# Nanobody design against a Streptomyces nuclear transport factor 2 family protein

The site on this Streptomyces nuclear transport factor 2 family protein mixes nonpolar side chains with acidic and amide groups, spread over helices, strands and loops. A binder has to cover the greasy parts without stranding the polar groups, which give up contact with water as the interface closes. All structures and binding effects described here come from computation, and none has been measured.

Target sequence: MTLDFSSVIDLPPMTVPLDEYVQVLGQAFAPFSATHHTITGHVIEIDGDRATLHAHVRAEHWVPTERAGGGPDRWLVIGFYDNEAIRTPQGWRLSSVKLTATHQENAHLPGPAPVT

Starting nanobody sequence: EVQLVESGGGLVEAGGSLRLSCVASGLLFRYFSMAWFRQVPGQEREFVSHISSRNGSTYYADSVKGRFTISRDNAKNAMYLQMNELKPDDTAVYYCAAAFGGRKGPYNPSSYGFWGQGTQVTVSS

Computed backbone of the complex, before any changes:
């Protein structure tokens, strides 16, 4: 499956095995003390064995207070998912996940950026 | 069960060299940017160096630029810090840190979700 989080994370789009995808997300979110992700406005289009999904997302992530260093402790992402799925004999499976961020607050919290 | 374990610290004379290692276990290492921070007792953690997961781009604090070299080996799940021309002011506990992908603020400790236990570096004058 293809992952494209390049709008929020300094990683290019990449292809990963489905089981590795779950591990990547688990490790990406493990450092947060809390997360809350709201996904709404689902538009699903099915064409045979392929489907597309568009949805709005509001994703909130908190770091532990001591890691915040006296600054803001919540990373906010607002945007869209544009996902694809394929039908298999075992049911539907995600084949592509793309996040497009339209607004963020405290974007430094999930990881570093180049120093200019 | 992510663990970051630093090694290679010790006592060295001013002008000498040390090579620090950080080995990650349980981490999908290639997806993580890595950094070194250091801390003197009673002070906040200070950024030393960073190496990006995306393209291997490196960044250094001004106080160490030209003397320290960060590198990584994804096959060994390891990051290294070659420290040359060591000064007494480099004396600190050195910490390895990891962050998923990369964002703004490589010098900000709050950007890093996984940390090692630290290794002592002592530079005698």
């Amino acid at each position: 499956m293809t992952l494209d989080f390049s709008s929020v994370i300094d990683l290019p789009p990449m292809t990963v095995p489905l089981d590795e995808y779950v591990q990547v997300l688990g490790q990406a979110f493990a450092p947060f003390s809390a997360t809350h992700h709201t996904i709404t406005g689902h538009v699903i289009e099915i064409d045979g064995d392929r489907a597309t999904l568009h949805a709005h997302v509001r994703a909130e992530h908190w770091v532990p207070t001591e890691r915040a260093g006296g600054g803001p402790d919540r990373w906010l992402v607002i945007g869209f998912y544009d996902n694809e799925a394929i039908r298999t004999p075992q049911g539907w499976r995600l084949s592509s996940v793309k996040l497009t961020a339209t607004h963020q607050e405290n974007a430094h919290l999930p990881g570093p950026a180049p120093v200019t | 069960e992510v663990q970051l374990v630093e090694s290679g610290g010790g006592l060295v004379e001013a002008g000498g060299s040390l090579r620090l290692s950080c080995v990650a276990s349980g981490l999908l290492f290639r997806y993580f940017s890595m950094a070194w921070f250091r801390q003197v007792p009673g002070q906040e953690r200070e950024f030393v160096s960073h190496i990006s997961s995306r393209n291997g781009s490196t960044y250094y604090a001004d106080s160490v630029k030209g003397r320290f070299t960060i590198s990584r080996d994804n096959a060994k799940n390891a990051m290294y810090l070659q420290m040359n021309e060591l000064k007494p002011d480099d004396t600190a506990v050195y910490y390895c840190a990891a962050a998923f992908g990369g964002r703004k603020g490589p010098y900000n400790p709050s950007s890093y979700g996984f940390w090692g236990q630290g290794t002592q570096v002592t530079v005698s004058s």

Residues are numbered sequentially along each chain, without an antibody numbering scheme. In the starting model, the nanobody's CDR1 lies against the target's E20, Q23, V24 and Q27. In CDR2, R54 forms a salt bridge with the target's D10. From CDR3, F100 rests on the target's I9, V24 and A28, and F114 on its Q27, A30 and P31. Every change below is in the nanobody, and each trial is made from and compared with the running best.

## Trial 1: K to Q at position 104

Changing K to Q at position 104 in CDR3 leaves predicted binding about the same. The lysine only grazes the target's A107, and the glutamine brushes A107 through P110 just as lightly. Some contacts elsewhere drop out, including the hydrogen bond from the binder's Y31 to the target's E20. The positive charge seems to matter little, and the starting design remains the running best.

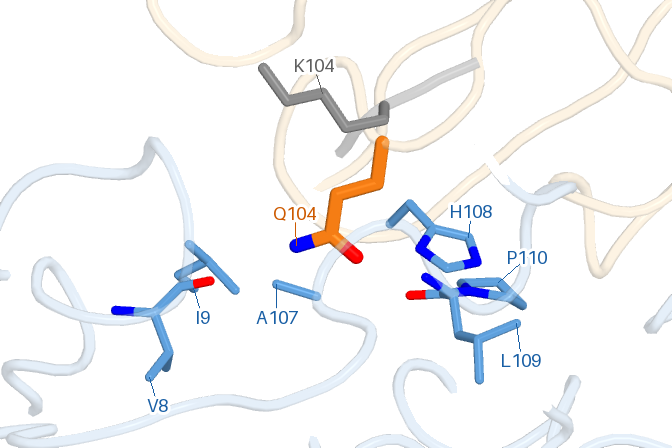
K to Q at position 104 near target V8, I9 and A107 to P110, with the old binder laid onto the new pose, the old side chain in gray, the new in orange and target residues in blue. Only one of the repeated predictions is pictured each time, with dashes for its possible hydrogen bonds; some don't hold up in repeat predictions, and the text doesn't count them.

## Trial 2: S to R at position 52 and R to Y at position 54

Together, S to R at position 52 and R to Y at position 54, both in CDR2, are predicted to improve binding. S52 has no steady contact, whereas R52 takes over the salt bridge to the target's D10 from R54. Y54 keeps the packing on the target's L11 and P12, although the binder's G102 loses its backbone hydrogen bond with D10.

The pair plausibly divides the work, with a cation for the acid and an aromatic ring for the nonpolar patch beside it. Neither change can be credited alone, and both are carried forward.

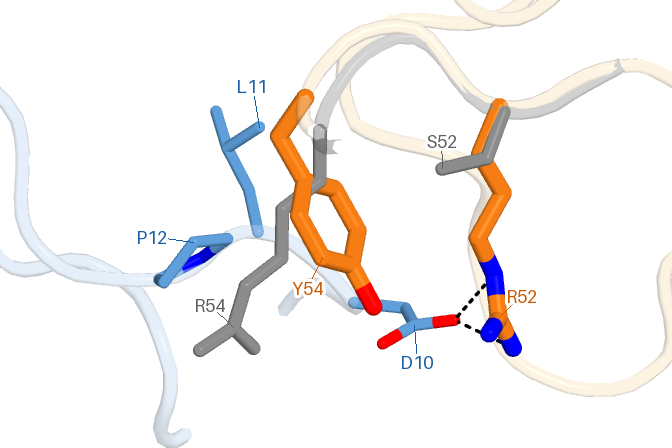
S to R at position 52 and R to Y at position 54 beside target D10, L11 and P12, with the old binder laid onto the new pose.

## Trial 3: G to V at position 102

With G to V at position 102 in CDR3, the design ranks better. The glycine hardly reaches the target's D10, while the valine packs against it and hydrogen-bonds to it through the backbone. The binder's K104 also gains packing on the target's H108, and F114 on P31, though Y31 leaves the target's M14. Valine allows fewer backbone conformations than glycine, so it may steady the loop while adding contact surface. V102 joins the running best.

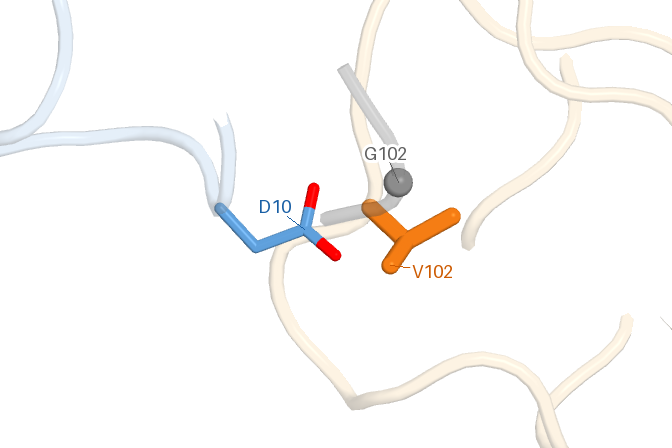
G to V at position 102 next to target D10.

## Trial 4: N to D at position 55

The calculation is essentially indifferent to N to D at position 55 in CDR2. Neither residue makes a steady contact with the target, so the added negative charge probably stays in solvent. The running best keeps N55.

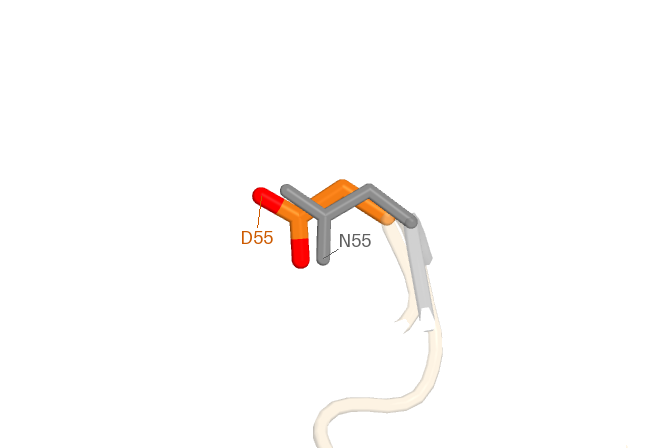
N to D at position 55, with no target residue close enough to be drawn.

## Trial 5: R to Q at position 103

R to Q at position 103 in CDR3 ranks about level with the running best. By this stage the arginine packs on the target's V8, W75 and A107 and hydrogen-bonds to the backbone of A107 and L109. Glutamine keeps the W75 and A107 contacts but gives up V8 and L109, and the binder's F114 loses the target's A30. A long hydrogen-bond donor appears sufficient here, charged or not. R103 stays.

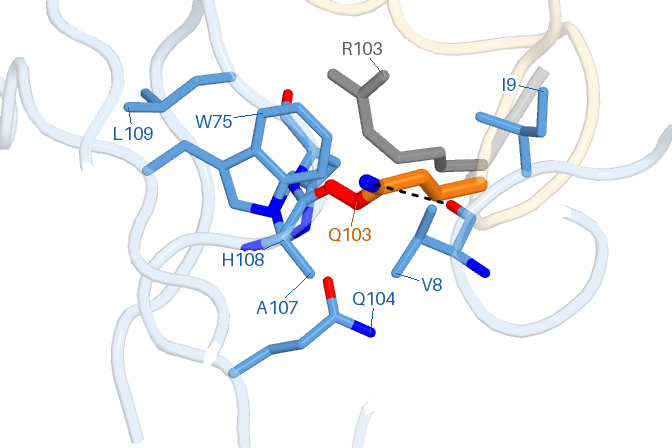
R to Q at position 103 among target V8, I9, W75, Q104, A107, H108 and L109.

## Trial 6: A to P at position 99 and V to G at position 102

Combining A to P at position 99 with V to G at position 102, both in CDR3, makes the design far less likely to bind, by the model. The variant cannot be placed on the target with confidence, so its contacts are unknown.

A99 has no steady target contact, but proline restricts the backbone and removes an amide hydrogen, which could distort the base of the loop. The return to glycine also removes the side chain that packs on the target's D10. Earlier designs dock with G102, which casts suspicion on the proline, but it is not tested alone. Both changes are dropped.

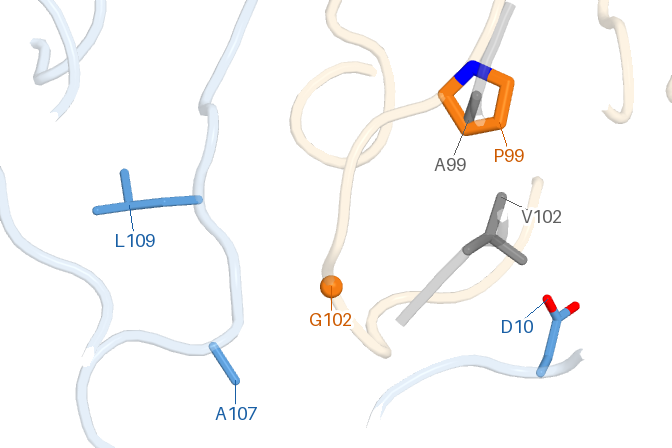
A to P at position 99 and V to G at position 102, with the variant laid onto the earlier design's pose near target D10, A107 and L109.

## Trial 7: G to T at position 26

G to T at position 26 in CDR1 is predicted to impair binding. The glycine hydrogen-bonds to the target's Q27 through its backbone. Threonine makes a hydrogen bond of its own to Q27, and the binder's V2 gains packing there, but L28 loses its backbone bond to the same glutamine. The branched side chain may shift the loop enough to cost more than it adds. G26 is retained.

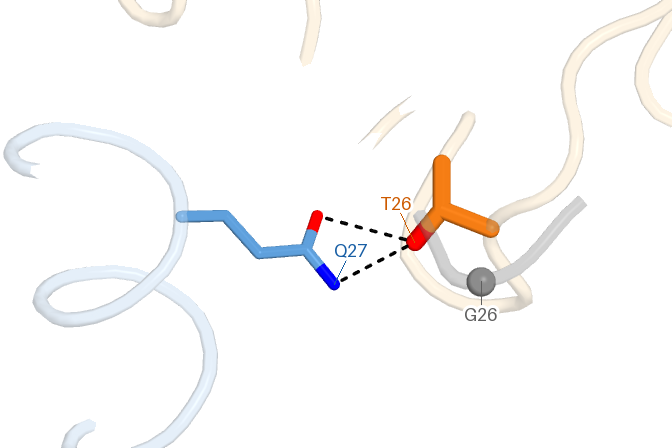
G to T at position 26 beside target Q27.

## Trial 8: P to F at position 109

P to F at position 109 in CDR3 makes no real difference to the ranking. The proline skims the target's G111, and the phenylalanine skims its A113 instead. A large ring presumably gains little without a surface to bury against, and the running best is unchanged.

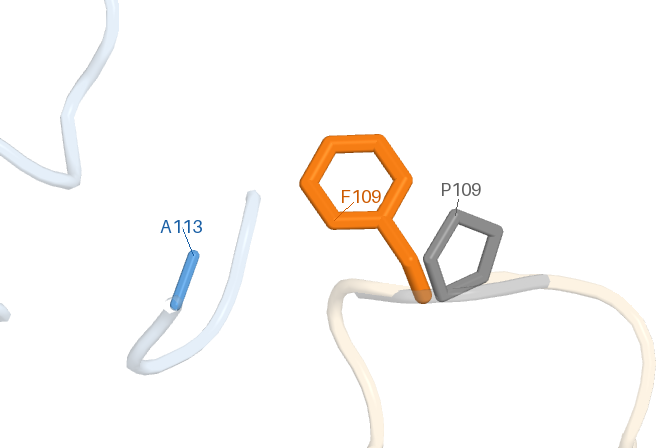
P to F at position 109 near target A113.

## Trial 9: L to G at position 28 and S to T at position 110

The pairing of L to G at position 28 in CDR1 with S to T at position 110 in CDR3 is strongly disfavored by the calculation. L28 packs on the target's Q23 and V24 and bonds to Q27 through its backbone, while glycine leaves only a faint contact with V24. The binder's F32 and F114 also lose their packing on Q27.

S110 hydrogen-bonds to the backbone of the target's H108 and G111, and threonine loses those bonds despite keeping a hydroxyl. Separate parts of the interface loosen at once, so the blame cannot be divided. Neither change is kept.

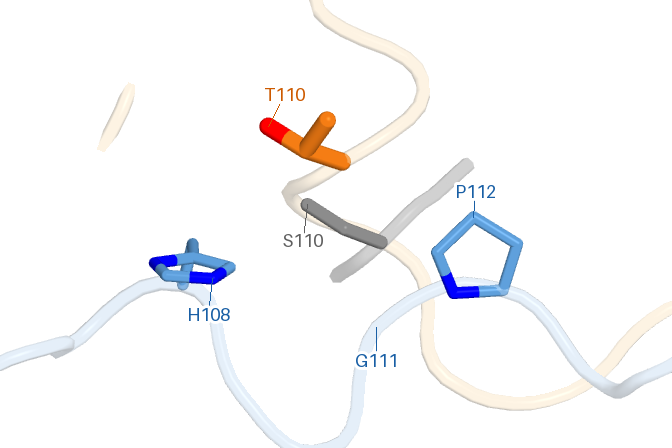
S to T at position 110 near target H108, G111 and P112.

## Trial 10: S to Q at position 111

The design with S to Q at position 111 in CDR3 is more likely to bind, by the model. Serine makes no steady contact, whereas glutamine hydrogen-bonds to the backbone of the target's A107 and H108. The binder's N108 gains packing on the target's P114, while F100 leaves the target's L11 and K104 leaves H108. The longer amide side chain probably reaches backbone groups that serine cannot. Q111 is carried forward.

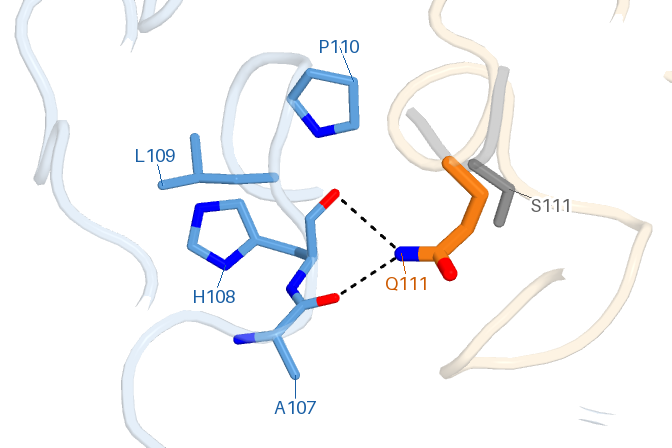
S to Q at position 111 beside target A107, H108, L109 and P110.

## Trial 11: Y to I at position 31

Y to I at position 31 in CDR1 is inferior by the score. The tyrosine packs on the target's V16, E20 and V24 and hydrogen-bonds to E20. Isoleucine keeps only V24, although the binder's F100 gains packing on the target's F5. This spot seems to suit a ring with a polar tip, which can serve both the valines and the acid. Y31 remains.

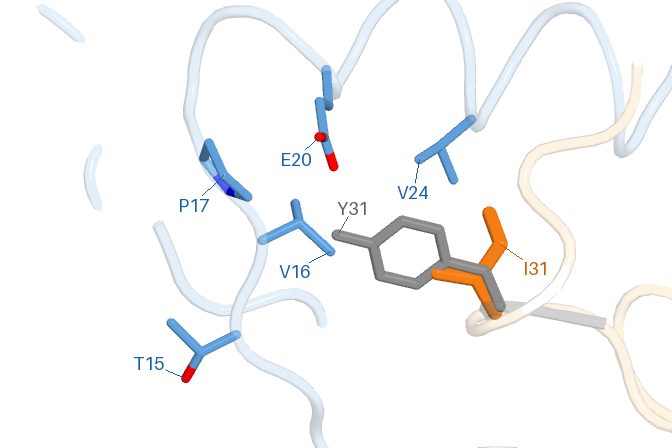
Y to I at position 31 among target T15, V16, P17, E20 and V24.

## Trial 12: V to E at position 102

V to E at position 102 in CDR3 ranks far worse. The valine's packing and backbone hydrogen bonds with the target's D10 give way to glancing contact with I9 and D10. Further along the loop, the binder's S110 loses its bonds to the target's H108 and G111, and a few new contacts elsewhere do not compensate. Repulsion between glutamate and D10 is a likely cause. The running best keeps V102.

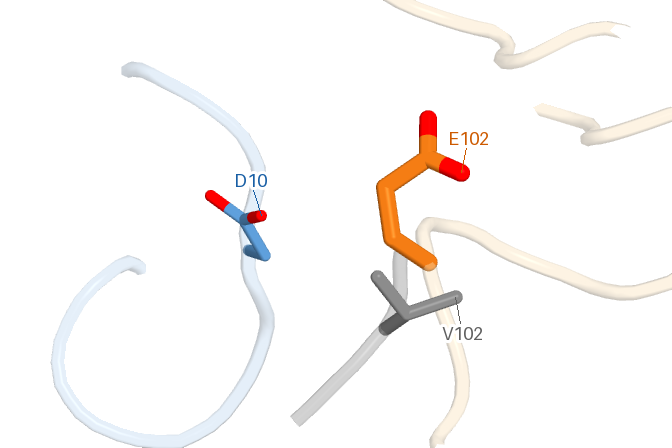
V to E at position 102 next to target D10.

## Trial 13: G to R at position 101 and Q to E at position 111

G to R at position 101 together with Q to E at position 111, both in CDR3, is predicted to impair binding severely. The glycine lies lightly against the target's I9, D10 and L11. Arginine packs on the target's I9 and W75 and bonds to the backbone of V8, A107 and L109, but the binder's V102 loses its hold on D10.

E111 loses the glutamine's bonds to the target's A107 and H108, as expected if a carboxylate faces backbone carbonyls to which it cannot donate. Either change could be responsible, and both are discarded.

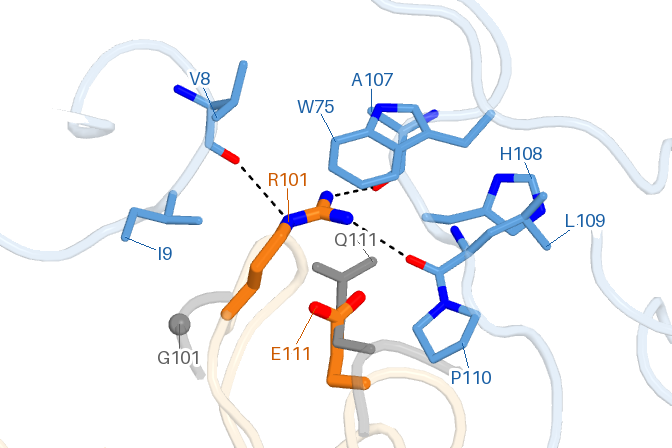
G to R at position 101 and Q to E at position 111 among target V8, I9, W75 and A107 to P110.

## Trial 14: Y to H at position 112

The calculation disfavors Y to H at position 112 in CDR3. The tyrosine has only marginal contact with the target's R67 and P110, and the histidine actually gains a backbone hydrogen bond to R67. Elsewhere, the binder's N108 leaves the target's P114 and F114 leaves P31, while W115 gains A113. The local contacts do not explain the result, though the tyrosine may help support the loop. Y112 is kept.

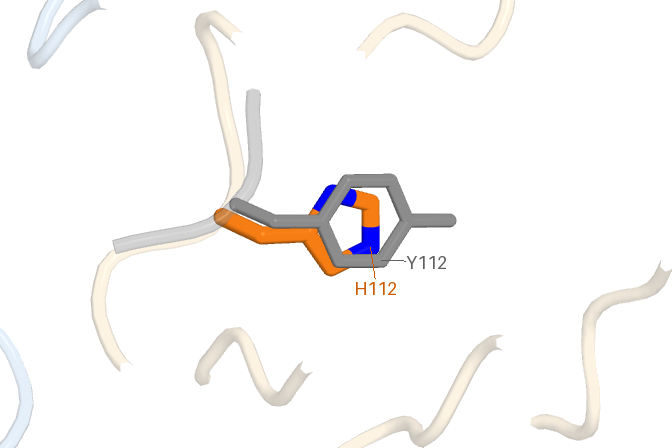
Y to H at position 112, with no target residue near enough to be drawn.

## Trial 15: G to I at position 101

G to I at position 101 in CDR3 is far inferior by the score. Isoleucine adds packing on the target's I9, W75 and P110, where glycine makes none. However, the binder's V102 loses packing and a backbone bond to the target's D10, and R103 loses W75. Arginine at this position also comes with a loss of D10 contacts, which suggests that a bulky side chain displaces its neighbors. G101 stays.

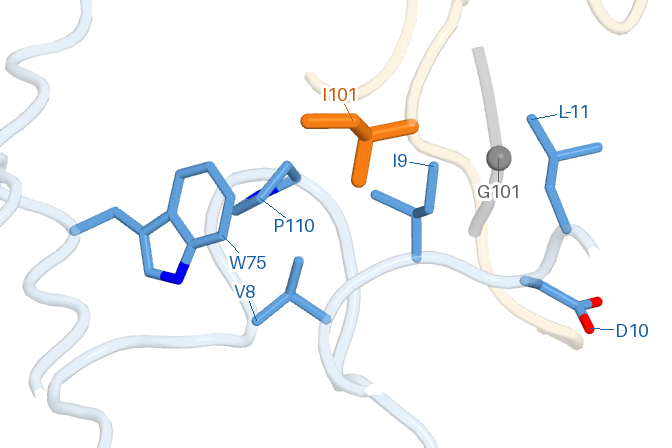
G to I at position 101 among target V8, I9, D10, L11, W75 and P110.

## Trial 16: G to S at position 26

With G to S at position 26 in CDR1, predicted binding holds roughly steady. Serine preserves the backbone bond to the target's Q27 and, unlike threonine, leaves that of the binder's L28 intact. A few CDR3 contacts shift. The position seems to accept a small unbranched residue, but the running best keeps glycine.

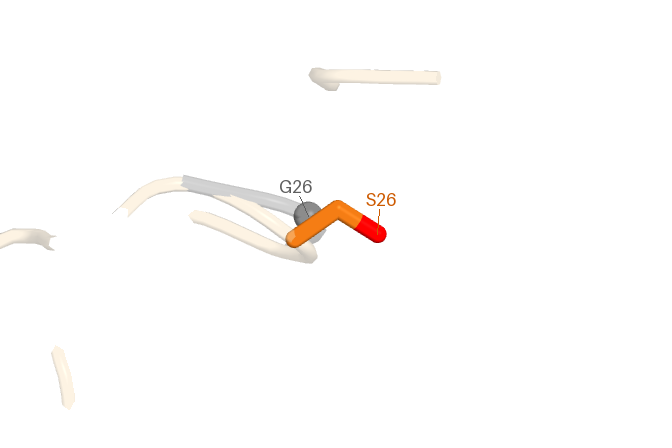
G to S at position 26, with no target residue within drawing range.

## Trial 17: S to L at position 110

S to L at position 110 in CDR3 ranks worse. Serine hydrogen-bonds to the backbone of the target's H108 and G111 and packs on G111, while leucine only brushes that loop. The binder's W115 replaces N108 against the target's P114. Since the variant with threonine also loses these bonds, small size probably matters as well as the hydroxyl. S110 is retained.

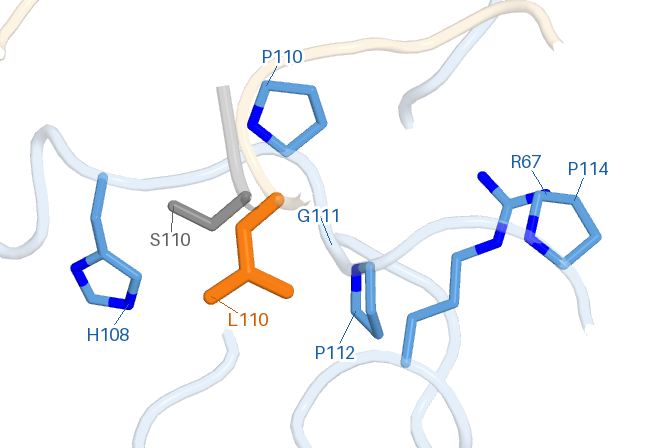
S to L at position 110 near target R67, H108, P110, G111, P112 and P114.

## The final design

The best design overall is the one from trial 10, carrying S to R at position 52, R to Y at position 54, G to V at position 102 and S to Q at position 111. It ranks far better than the start, and its interface is predicted with confidence.

Final nanobody sequence: EVQLVESGGGLVEAGGSLRLSCVASGLLFRYFSMAWFRQVPGQEREFVSHIRSYNGSTYYADSVKGRFTISRDNAKNAMYLQMNELKPDDTAVYYCAAAFGVRKGPYNPSQYGFWGQGTQVTVSS

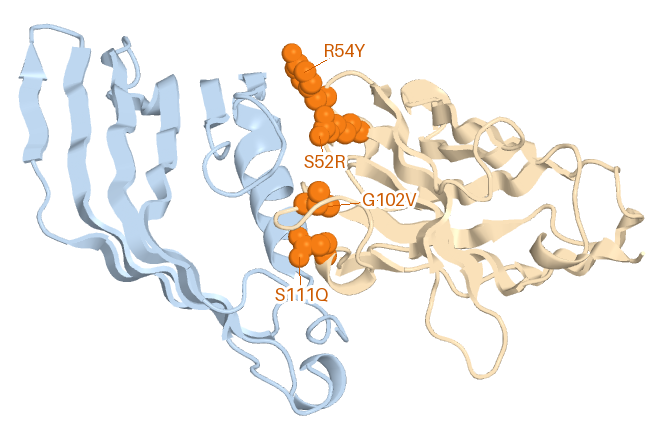
The whole final complex, with the target in pale blue, the binder in pale orange and side chains that differ from the start as orange spheres.

## What this target wants from a binder

Around the target's D10, the predictions favor a cation at binder position 52 paired with an aromatic at 54, a compact nonpolar residue at 102, and glycine at 101. Along the target's E20 to P31, they favor tyrosine at 31 and a small unbranched residue at 26. The binder's L28, R30, F32, F100 and F114 complete that modelled face, though none is tested alone.

Against the target's A107 to G111 loop, the predictions favor neutral or positive hydrogen-bond donors of suitable length: arginine or glutamine at binder position 103, serine at 110 and glutamine at 111. Tyrosine is preferred over histidine at 112, while positions 55, 104 and 109 tolerate the changes tried.

The calculations argue against an acid at 102, bulk at 101 or 110, branching at 26 and a shorter aliphatic residue at 31. Proline at 99, glycine at 28 and glutamate at 111 are suspect, but appear only in combinations. Above all, new contacts tend to be disfavored when they cost existing backbone hydrogen bonds to the target's D10, Q27 or H108.